Target, the copper resistance protein NlpE from Bacteroidota (possibly a single domain): MKKVFTLGFAIFLTSLTISSFSQSACVEYHVTKCKNPDSKGYSVAEASRSALLLKGQTSEFRFTIYQGKDYRITICGEDALGPYLQYQIVDWETNEVLYDNKDYNYTKEFEFTVLMSKTVRIVVTIPSDSEDPASKSISLRPKSTSMGCIGVLIEEMITPKKGF

Starting binder, a 116-residue nanobody: EVQLVESGGGLVQAGGSLGLSCSASGLTFGIIIMGWYRQAPGKQREFVARIRSGGNTEYADTVKGRFTISRDNAKNTVYLQMNSLKPEDTAVYYCSSRISPDFWYWGQGTLVTVSS

Computed backbone of the complex, before any changes:
Amino acid sequence: MKKVFTLGFAIFLTSLTISSFSQSACVEYHVTKCKNPDSKGYSVAEASRSALLLKGQTSEFRFTIYQGKDYRITICGEDALGPYLQYQIVDWETNEVLYDNKDYNYTKEFEFTVLMSKTVRIVVTIPSDSEDPASKSISLRPKSTSMGCIGVLIEEMITPKKGF
Amino acid sequence: EVQLVESGGGLVQAGGSLGLSCSASGLTFGIIIMGWYRQAPGKQREFVARIRSGGNTEYADTVKGRFTISRDNAKNTVYLQMNSLKPEDTAVYYCSSRISPDFWYWGQGTLVTVSS
């Protein structure tokens, strides 16, 4: 949504059907912030997501991985969310956790090859202040607003093959 | 969590052959890149061979033509066939895999000794 905020901003918010105002702040965040400069033959999949989330929030979406493709999944977020962004890849049918980046020191990027097509959920979790490993200070700072854009960039390519 | 287990090391005469294998467990998805490194006594760990999920391979110059890397994607298993072995090939051989650019797994190693 493109709006100039000289409109006495608050009134502009109250008079129209503009419930999606904050959603515009994160549009295409995954492309602008998560993308690795080295494409390695990957292209961005339509399943990629951006959203505005709070610390402590969990969000999820469905994604189908296809046999014969390689994938690269990257999570990124604004500094306000902290460095310990978690995502899980969860089997849609069985609820088995197939990958959790928390087990790999919250690494941002995961590459894999798919041998059998499967529907999964990508489950994104932003740790709360009490769950953040780095957050032990008794801060006078308000807790209220640790929010920011997060991106889950999903990249795909047909698995490259050498001649045999 | 991923675990890598090597097997197949041992003592072999110069000119002989030996096959190594490494199985990865604890990850449902296929690992993009698996490979082998080696470390001789008193030396730094050096690259031997690697293989990508689609079968593309890369070898150190010192082993080209003698060593062959292969993989079974369904089992997340990588193999190293070593032929025409030389005493200089004596080392602990480590299986490797890359989960991400920032996170590598290593096996505990298997000793290969080539006697003259």
């Amino acid at each position: 949504m493109k709006k100039v905020f000289t409109l006495g901003f608050a009134i502009f918010l109250t008079s129209l059907t503009i419930s999606s105002f904050s959603q515009s702040a994160c549009v295409e965040y995954h492309v602008t912030k998560c993308k690795n400069p080295d494409s390695k033959g990957y292209s961005v999949a339509e399943a990629s997501r951006s959203a505005l989330l709070l610390k402590g929030q969990t969000s999820e979406f469905r994604f189908t991985i296809y046999q014969g493709k390689d994938y690269r999944i990257t999570i990124c977020g604004e500094d306000a969310l902290g460095p310990y962004l978690q995502y899980q890849i969860v089997d849609w049918e069985t609820n088995e956790v197939l990958y959790d980046n928390k087990d790999y020191n919250y690494t941002k990027e995961f590459e894999f090859t798919v041998l059998m097509s499967k529907t999964v959920r990508i489950v994104v979790t932003i740790p709360s202040d009490s769950e953040d490993p780095a957050s032990k200070s008794i801060s006078l700072r308000p807790k209220s607003t640790s929010m920011g854009c997060i991106g889950v960039l999903i990249e795909e390519m047909i698995t490259p093959k050498k001649g045999f | 969590e991923v675990q890598l287990v090597e097997s197949g090391g041992g003592l072999v005469q110069a000119g002989g052959s030996l096959g190594l294998s490494c199985s990865a467990s604890g990850l449902t998805f296929g690992i993009i890149i698996m490979g082998w490194y080696r470390q001789a006594p008193g030396k730094q760990r050096e690259f031997v061979a690697r293989i990508r999920s689609g079968g593309n391979t890369e070898y150190a110059d010192t082993v080209k033509g003698r060593f062959t890397i292969s993989r079974d994607n369904a089992k997340n298993t990588v193999y190293l066939q070593m032929n025409s072995l030389k005493p200089e090939d004596t080392a602990v051989y480590y299986c490797s895999s890359r989960i991400s650019p920032d996170f590598w797994y290593w096996g505990q190693g298997t000793l290969v000794t080539v006697s003259s």

The site comprised a target strand running from Glu109 to Thr113, an adjoining hydrophobic patch (Ile65, Ile89, Leu98, Phe110, Phe112), Asp70, Tyr104 and the C-terminal tail. The binder's CDR1 covered the patch, its CDR2 reached Asp70 and the tail, and its CDR3 lay against Tyr104 and Glu109. All structures and binding effects described here were computed, and none was measured. Numbering is sequential along each chain, not by an antibody scheme. Each variant was made from the best design at that point, termed the parent.

After P101G, predicted binding moved sharply downward from the parent. Binder Pro101 in CDR3 had rested against target Glu109, whereas glycine formed a backbone hydrogen bond with it. The pose shifted, and the losses included the salt bridge from binder Arg52 to target Asp70. Glycine may have left the loop too flexible.

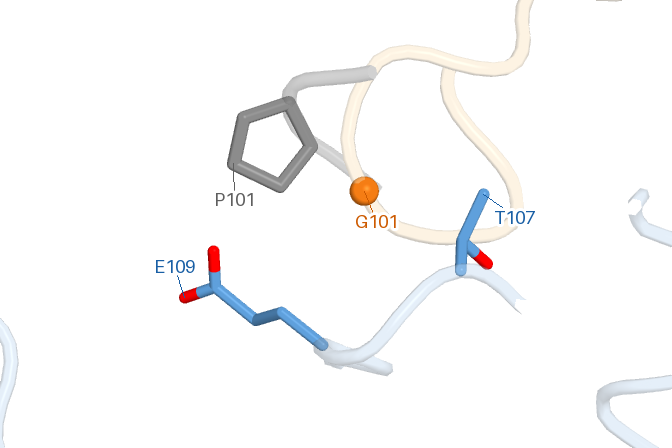
P101G beside target Thr107 and Glu109, with the old side chain in gray, the new in orange and target residues in blue. Each close-up shows one of several predicted models, with close polar atoms joined by dashes; the description keeps to bonds found in a majority of the models.

Carrying I99M/P101L, the binder formed a far weaker predicted interaction than the parent did. Its Ile99 had contacted target Tyr104 and Phe110, and its Pro101 target Glu109. The variant could not be placed reliably, so neither replacement could be singled out.

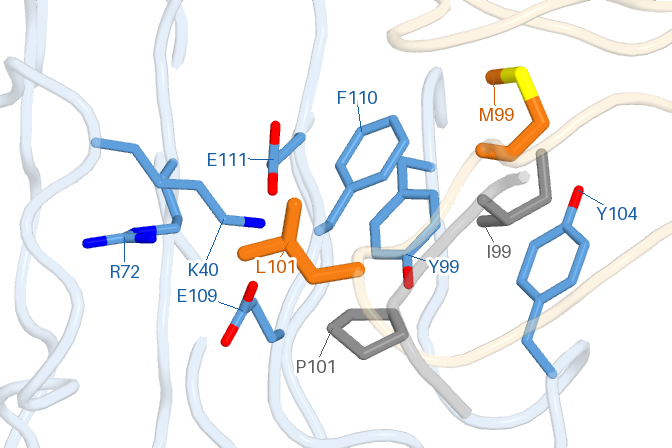
I99M/P101L laid onto the parent's pose, near target Tyr104, Glu109 and Phe110.

The N56G/P101S variant was predicted to bind more tightly than the parent, and replaced it. In CDR2, Gly56 gave up the asparagine's hydrogen bond to the backbone of target Lys162. Binder Ser101 hydrogen-bonded to target Glu109 through both backbone and side chain, and binder Val2 gained a backbone hydrogen bond to target Tyr104. Serine offers donors that proline lacks, a plausible source of the gain, although the replacements were not separated.

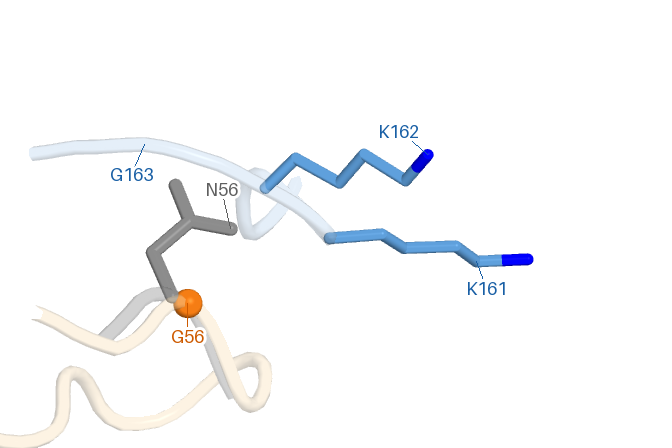
N56G beside target Lys161, Lys162 and Gly163.

With G54N, modelled binding deteriorated relative to the parent. Gly54 in CDR2 had only grazed the target's tail, while asparagine met Pro160 there and hydrogen-bonded to the backbones of Pro160, Lys162 and Gly163. These added contacts did not explain the loss.

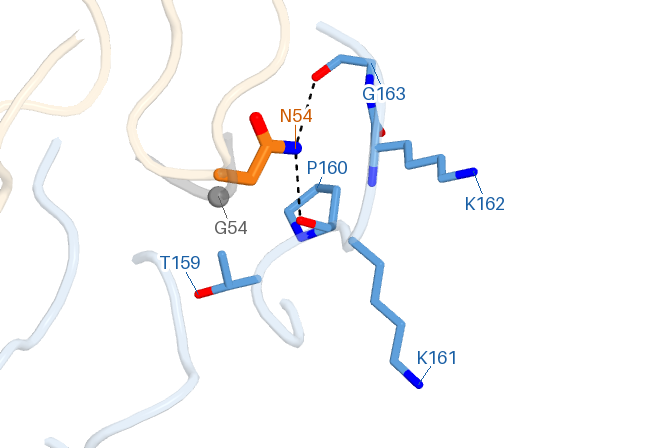
G54N beside target residues Thr159 to Gly163.

For G30P/S53K, the computed verdict was a large loss. Binder Gly30 had shared a backbone hydrogen bond with target Thr113, which binder Ser53 also touched. No dependable pose emerged. Proline has no amide hydrogen and might have disrupted the backbone pairing, but the bulkier lysine could also have interfered.

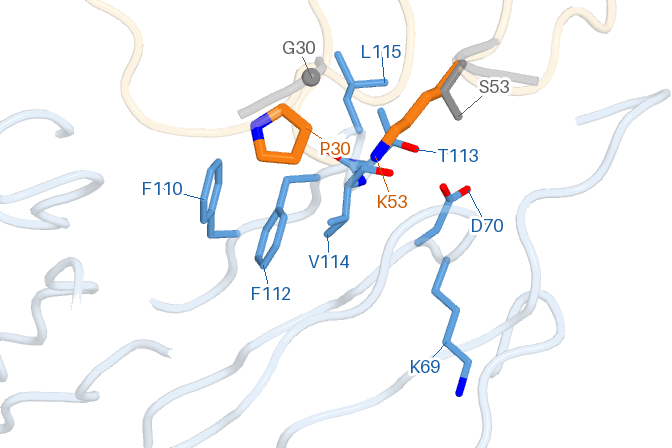
G30P/S53K superposed on the parent's pose, near target Asp70, Thr113 and Leu115.

In the model, I32L/S101Q moved binding downward from the parent. Leu32 in CDR1 retained the isoleucine's contacts with target Asp70, Glu111 and Phe112 but lost Thr113. Binder Gln101 kept only the backbone hydrogen bond to target Glu109, and the bond from binder Val2 to target Tyr104 disappeared. Either replacement could have loosened the fit along the strand.

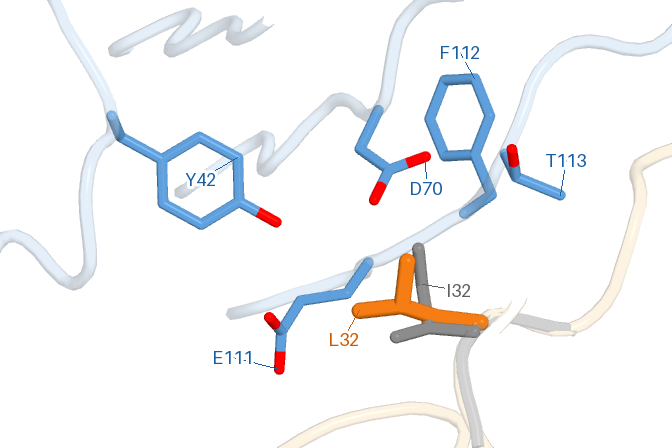
I32L among target Asp70, Glu111, Phe112 and Thr113.

The binder carrying G54Y made a far weaker computed interaction than the parent. Where glycine had hardly met the tail, tyrosine lay against target Pro160. Binder Ile33 and Arg50 lost target Phe164, and binder Arg52 lost its salt bridge to target Asp70. Together with G54N, this suggested that position 54 needed the small size or backbone freedom of glycine.

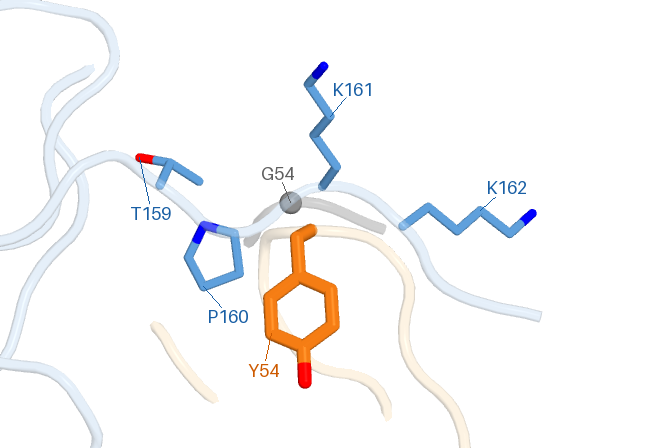
G54Y beside target residues Thr159 to Lys162.

The I33F/E58I/R98D variant was expected to bind less tightly than the parent. Binder positions 33 and 58 touched target Phe164 both before and after. Arg98 in CDR3 had formed a salt bridge with target Glu111, despite lying near target Lys40, whereas aspartate made no stable contact. Loss of this charge pair was a plausible cause, though it was not isolated.

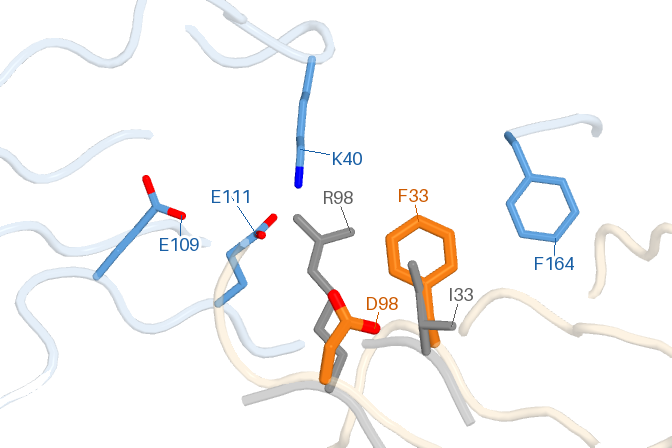
I33F/R98D with target Lys40, Glu109, Glu111 and Phe164.

With G30N/I32G/S101D, predicted binding deteriorated severely, and the binder had no reliable placement. The parent's residues had all engaged the target strand between Glu109 and Thr113. Glycine removed the broadly packed side chain of binder Ile32, and aspartate would have faced the like charge of target Glu109, but individual effects remained unresolved.

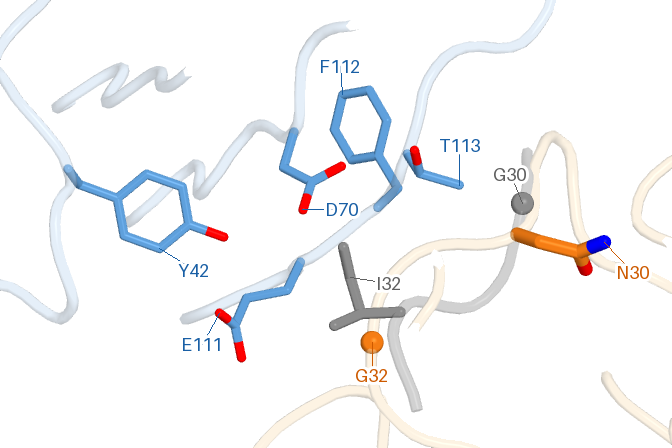
G30N/I32G laid onto the parent's pose, near target Asp70 and Glu111 to Thr113.

The prediction for F29L/I51V/S101R was a gain, and this variant became the parent. Binder Arg101 kept the backbone hydrogen bond to target Glu109 and exchanged serine's side-chain bond for a salt bridge, although it approached the like-charged target Arg72. Binder Leu29 held target Leu98, Phe110 and Phe112 but lost the phenylalanine's reach to Ile65, Ile89 and Tyr99. Binder position 51 stayed marginal to the interface. The salt bridge was the most evident explanation, but no variant tested it alone.

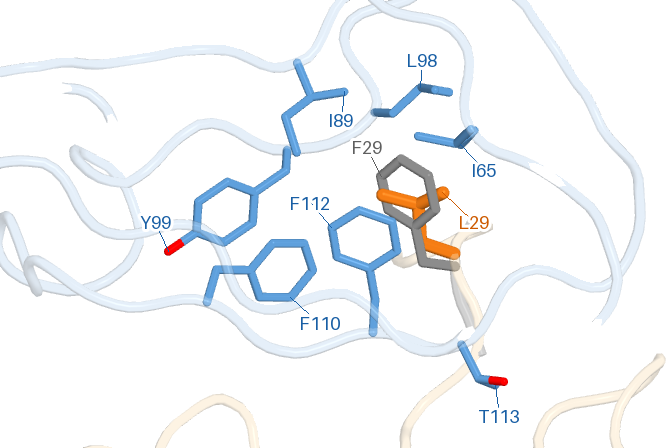
F29L among target Ile65, Ile89, Leu98, Tyr99, Phe110 and Phe112.

After L29Q/G56T/F103I, modelled binding fell far below that of the parent. Binder Leu29 had occupied the hydrophobic patch, Gly56 had skirted the tail, and Phe103 had contacted target Tyr104 and Asn105. Without a trustworthy pose, the new contacts were unknown. A polar glutamine would probably suit the patch poorly, though the other replacements may have contributed.

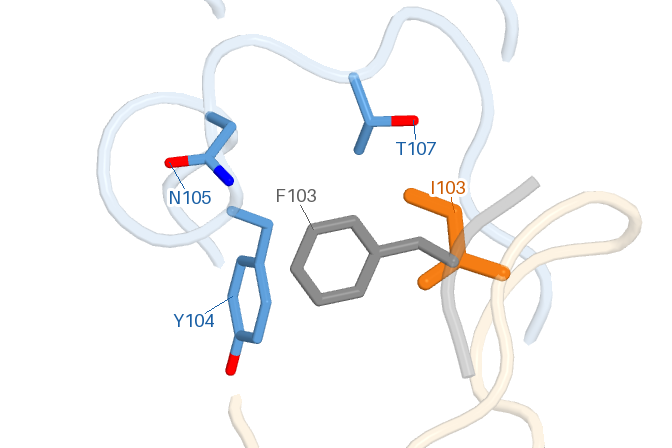
F103I superposed on the parent's pose, beside target Tyr104, Asn105 and Thr107.

Carrying L27M/G56S/I99V, the binder had a weaker predicted interaction than the parent. Its Met27 added target Tyr104 to an existing contact with Phe110, its Val99 preserved the isoleucine's contacts, and its Ser56 only brushed target Lys162. Binder Thr28 gained contacts with target Glu96 and Leu98, but binder Ile33, Arg50 and Arg52 all lost target Phe164. Release of the tail may have outweighed the additions.

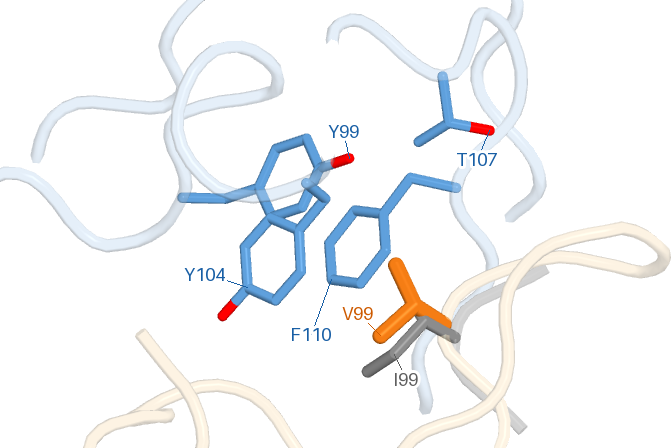
I99V among target Tyr99, Tyr104, Thr107 and Phe110.

Taken alone, F103L was predicted to give tighter binding than the parent, and it was carried forward. Leu103 in CDR3 stayed against target Tyr104 and exchanged Asn105 for Thr107, while binder Arg101 gained packing against target Asn36. The smaller hydrophobic side chain may have let the loop settle more closely.

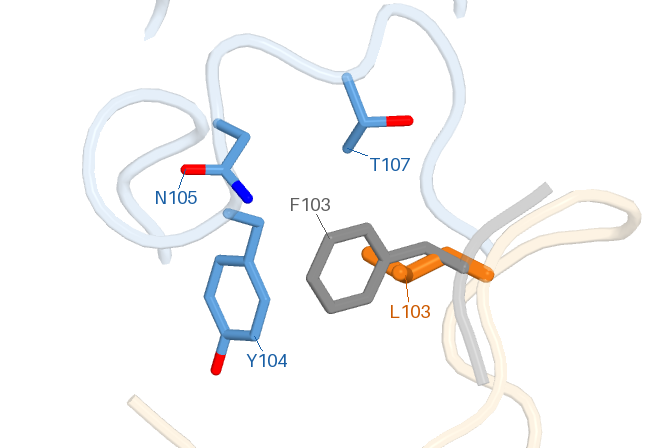
F103L beside target Tyr104, Asn105 and Thr107.

With L29F/R101P/L103F, which restored three starting residues, computed binding deteriorated greatly. Binder Phe29 regained target Ile65 and Ile89, and binder Phe103 returned from target Thr107 to Asn105. Proline merely touched target Glu109, losing the arginine's salt bridge and backbone hydrogen bond there, as well as its hydrogen bond to target Asn36. Wider coverage of the patch apparently did not compensate.

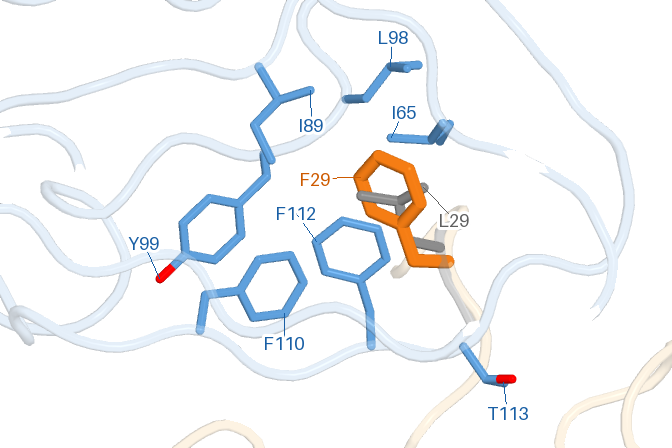
L29F among target Ile65, Ile89, Leu98, Phe110 and Phe112.

For I32R/R101E/Y105W, the model returned a large loss. Binder Arg32 added salt bridges to target Asp70 and Glu111, but binder Arg52 lost its own bridge to Asp70, and binder Ile33 and Arg50 lost target Phe164. Binder Glu101 paired with target Lys40 instead of Glu109 and lay near the like-charged Asp38. Binder Trp105 contacted target Tyr104 as tyrosine had. The new charge pairs seemed to come at the expense of more useful ones.

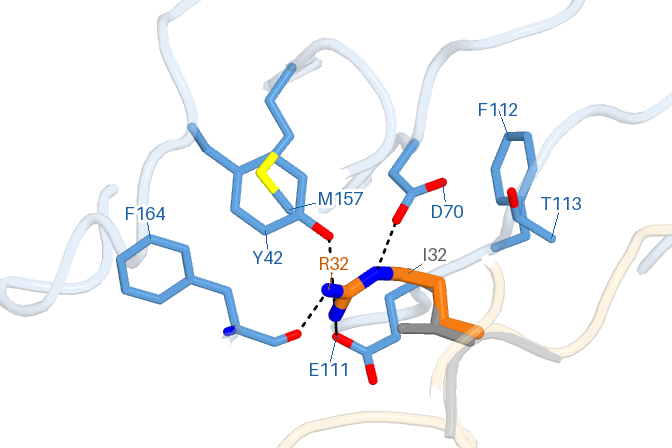
I32R among target Tyr42, Asp70, Glu111 and Phe164.

After G30Y, predicted binding moved neither appreciably up nor down, and the parent was retained. Binder Tyr30 kept glycine's backbone hydrogen bond to target Thr113 and added packing against Thr113 and Leu115. The position thus appeared to have room for a large side chain without profiting from it.

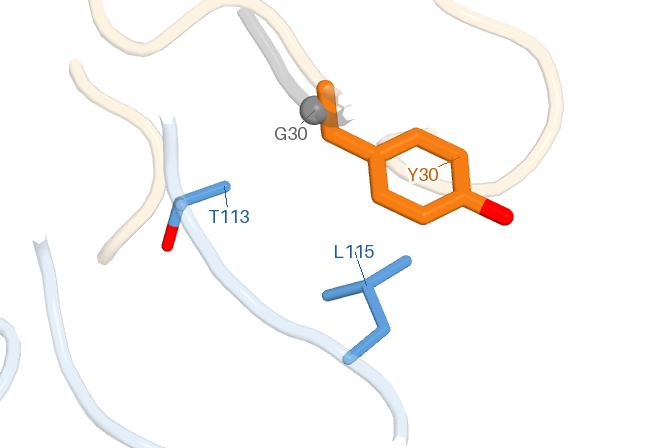
G30Y beside target Thr113 and Leu115.

The binder carrying L29F/R101P formed a weaker modelled interaction than the parent. Its Phe29 again covered more of the patch, while its Pro101 again forfeited the polar bonds to target Glu109 and Asn36. The loss was smaller than when L103F accompanied the same pair, consistent with a benefit from binder Leu103.

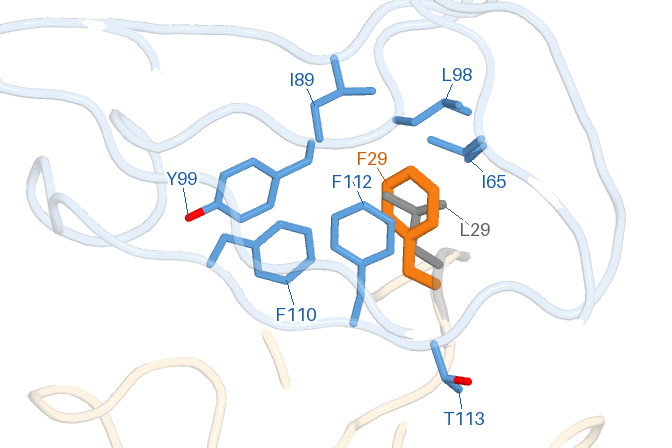
L29F with target Ile65, Ile89, Leu98, Tyr99, Phe110 and Phe112.

With T57V, computed binding held about steady, and the parent was kept. Both threonine and valine at this CDR2 position made only glancing contact with target Phe164, so the hydroxyl probably contributed little.

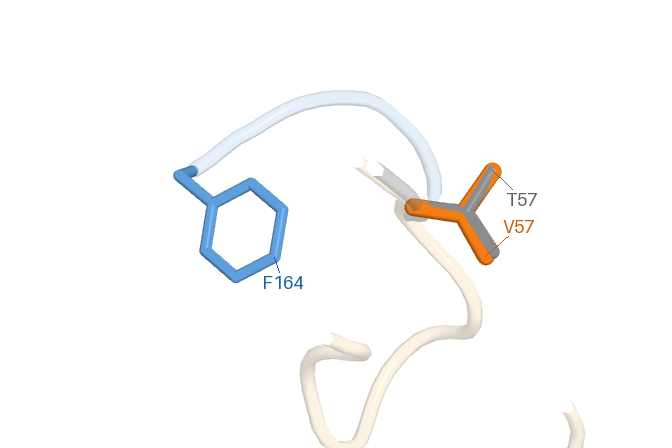
T57V near target Phe164.

The best design overall carried F29L/I51V/N56G/P101R/F103L and was predicted to bind far better than the starting binder, with a confidently modelled interface.

Its sequence was: EVQLVESGGGLVQAGGSLGLSCSASGLTLGIIIMGWYRQAPGKQREFVARVRSGGGTEYADTVKGRFTISRDNAKNTVYLQMNSLKPEDTAVYYCSSRISRDLWYWGQGTLVTVSS

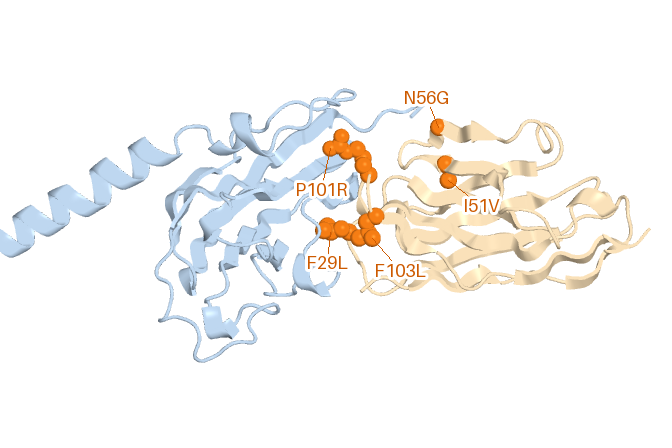
The final complex, with the target in pale blue, the binder in pale orange and side chains that differ from the start as orange spheres.

The predictions favored a binder that followed the target strand with backbone hydrogen bonds, from its Gly30, Ile99 and Arg101 to target Thr113, Glu111 and Glu109, respectively. They also favored positive partners for the target's acidic residues: binder Arg52 for Asp70, Arg98 for Glu111 and Arg101 for Glu109. Aliphatic side chains supplied much of the packing, with binder Leu29 on the hydrophobic patch, Ile32 across the strand, and Ile99 and Leu103 against target Tyr104. Binder Ile33, Arg50, Arg52 and Glu58 held target Phe164, and glycine was preferred at binder position 54.

The clearest things to avoid in the binder, from single replacements, were glycine at 101 and asparagine or tyrosine at 54. Combined replacements argued less directly against proline at 30 or 101, a polar residue at 29, acidic residues at 98 or 101, and replacement of Ile32. Added contacts did not reliably improve predicted binding, particularly when the Asp70 salt bridge or the hold on the target's tail was lost in exchange.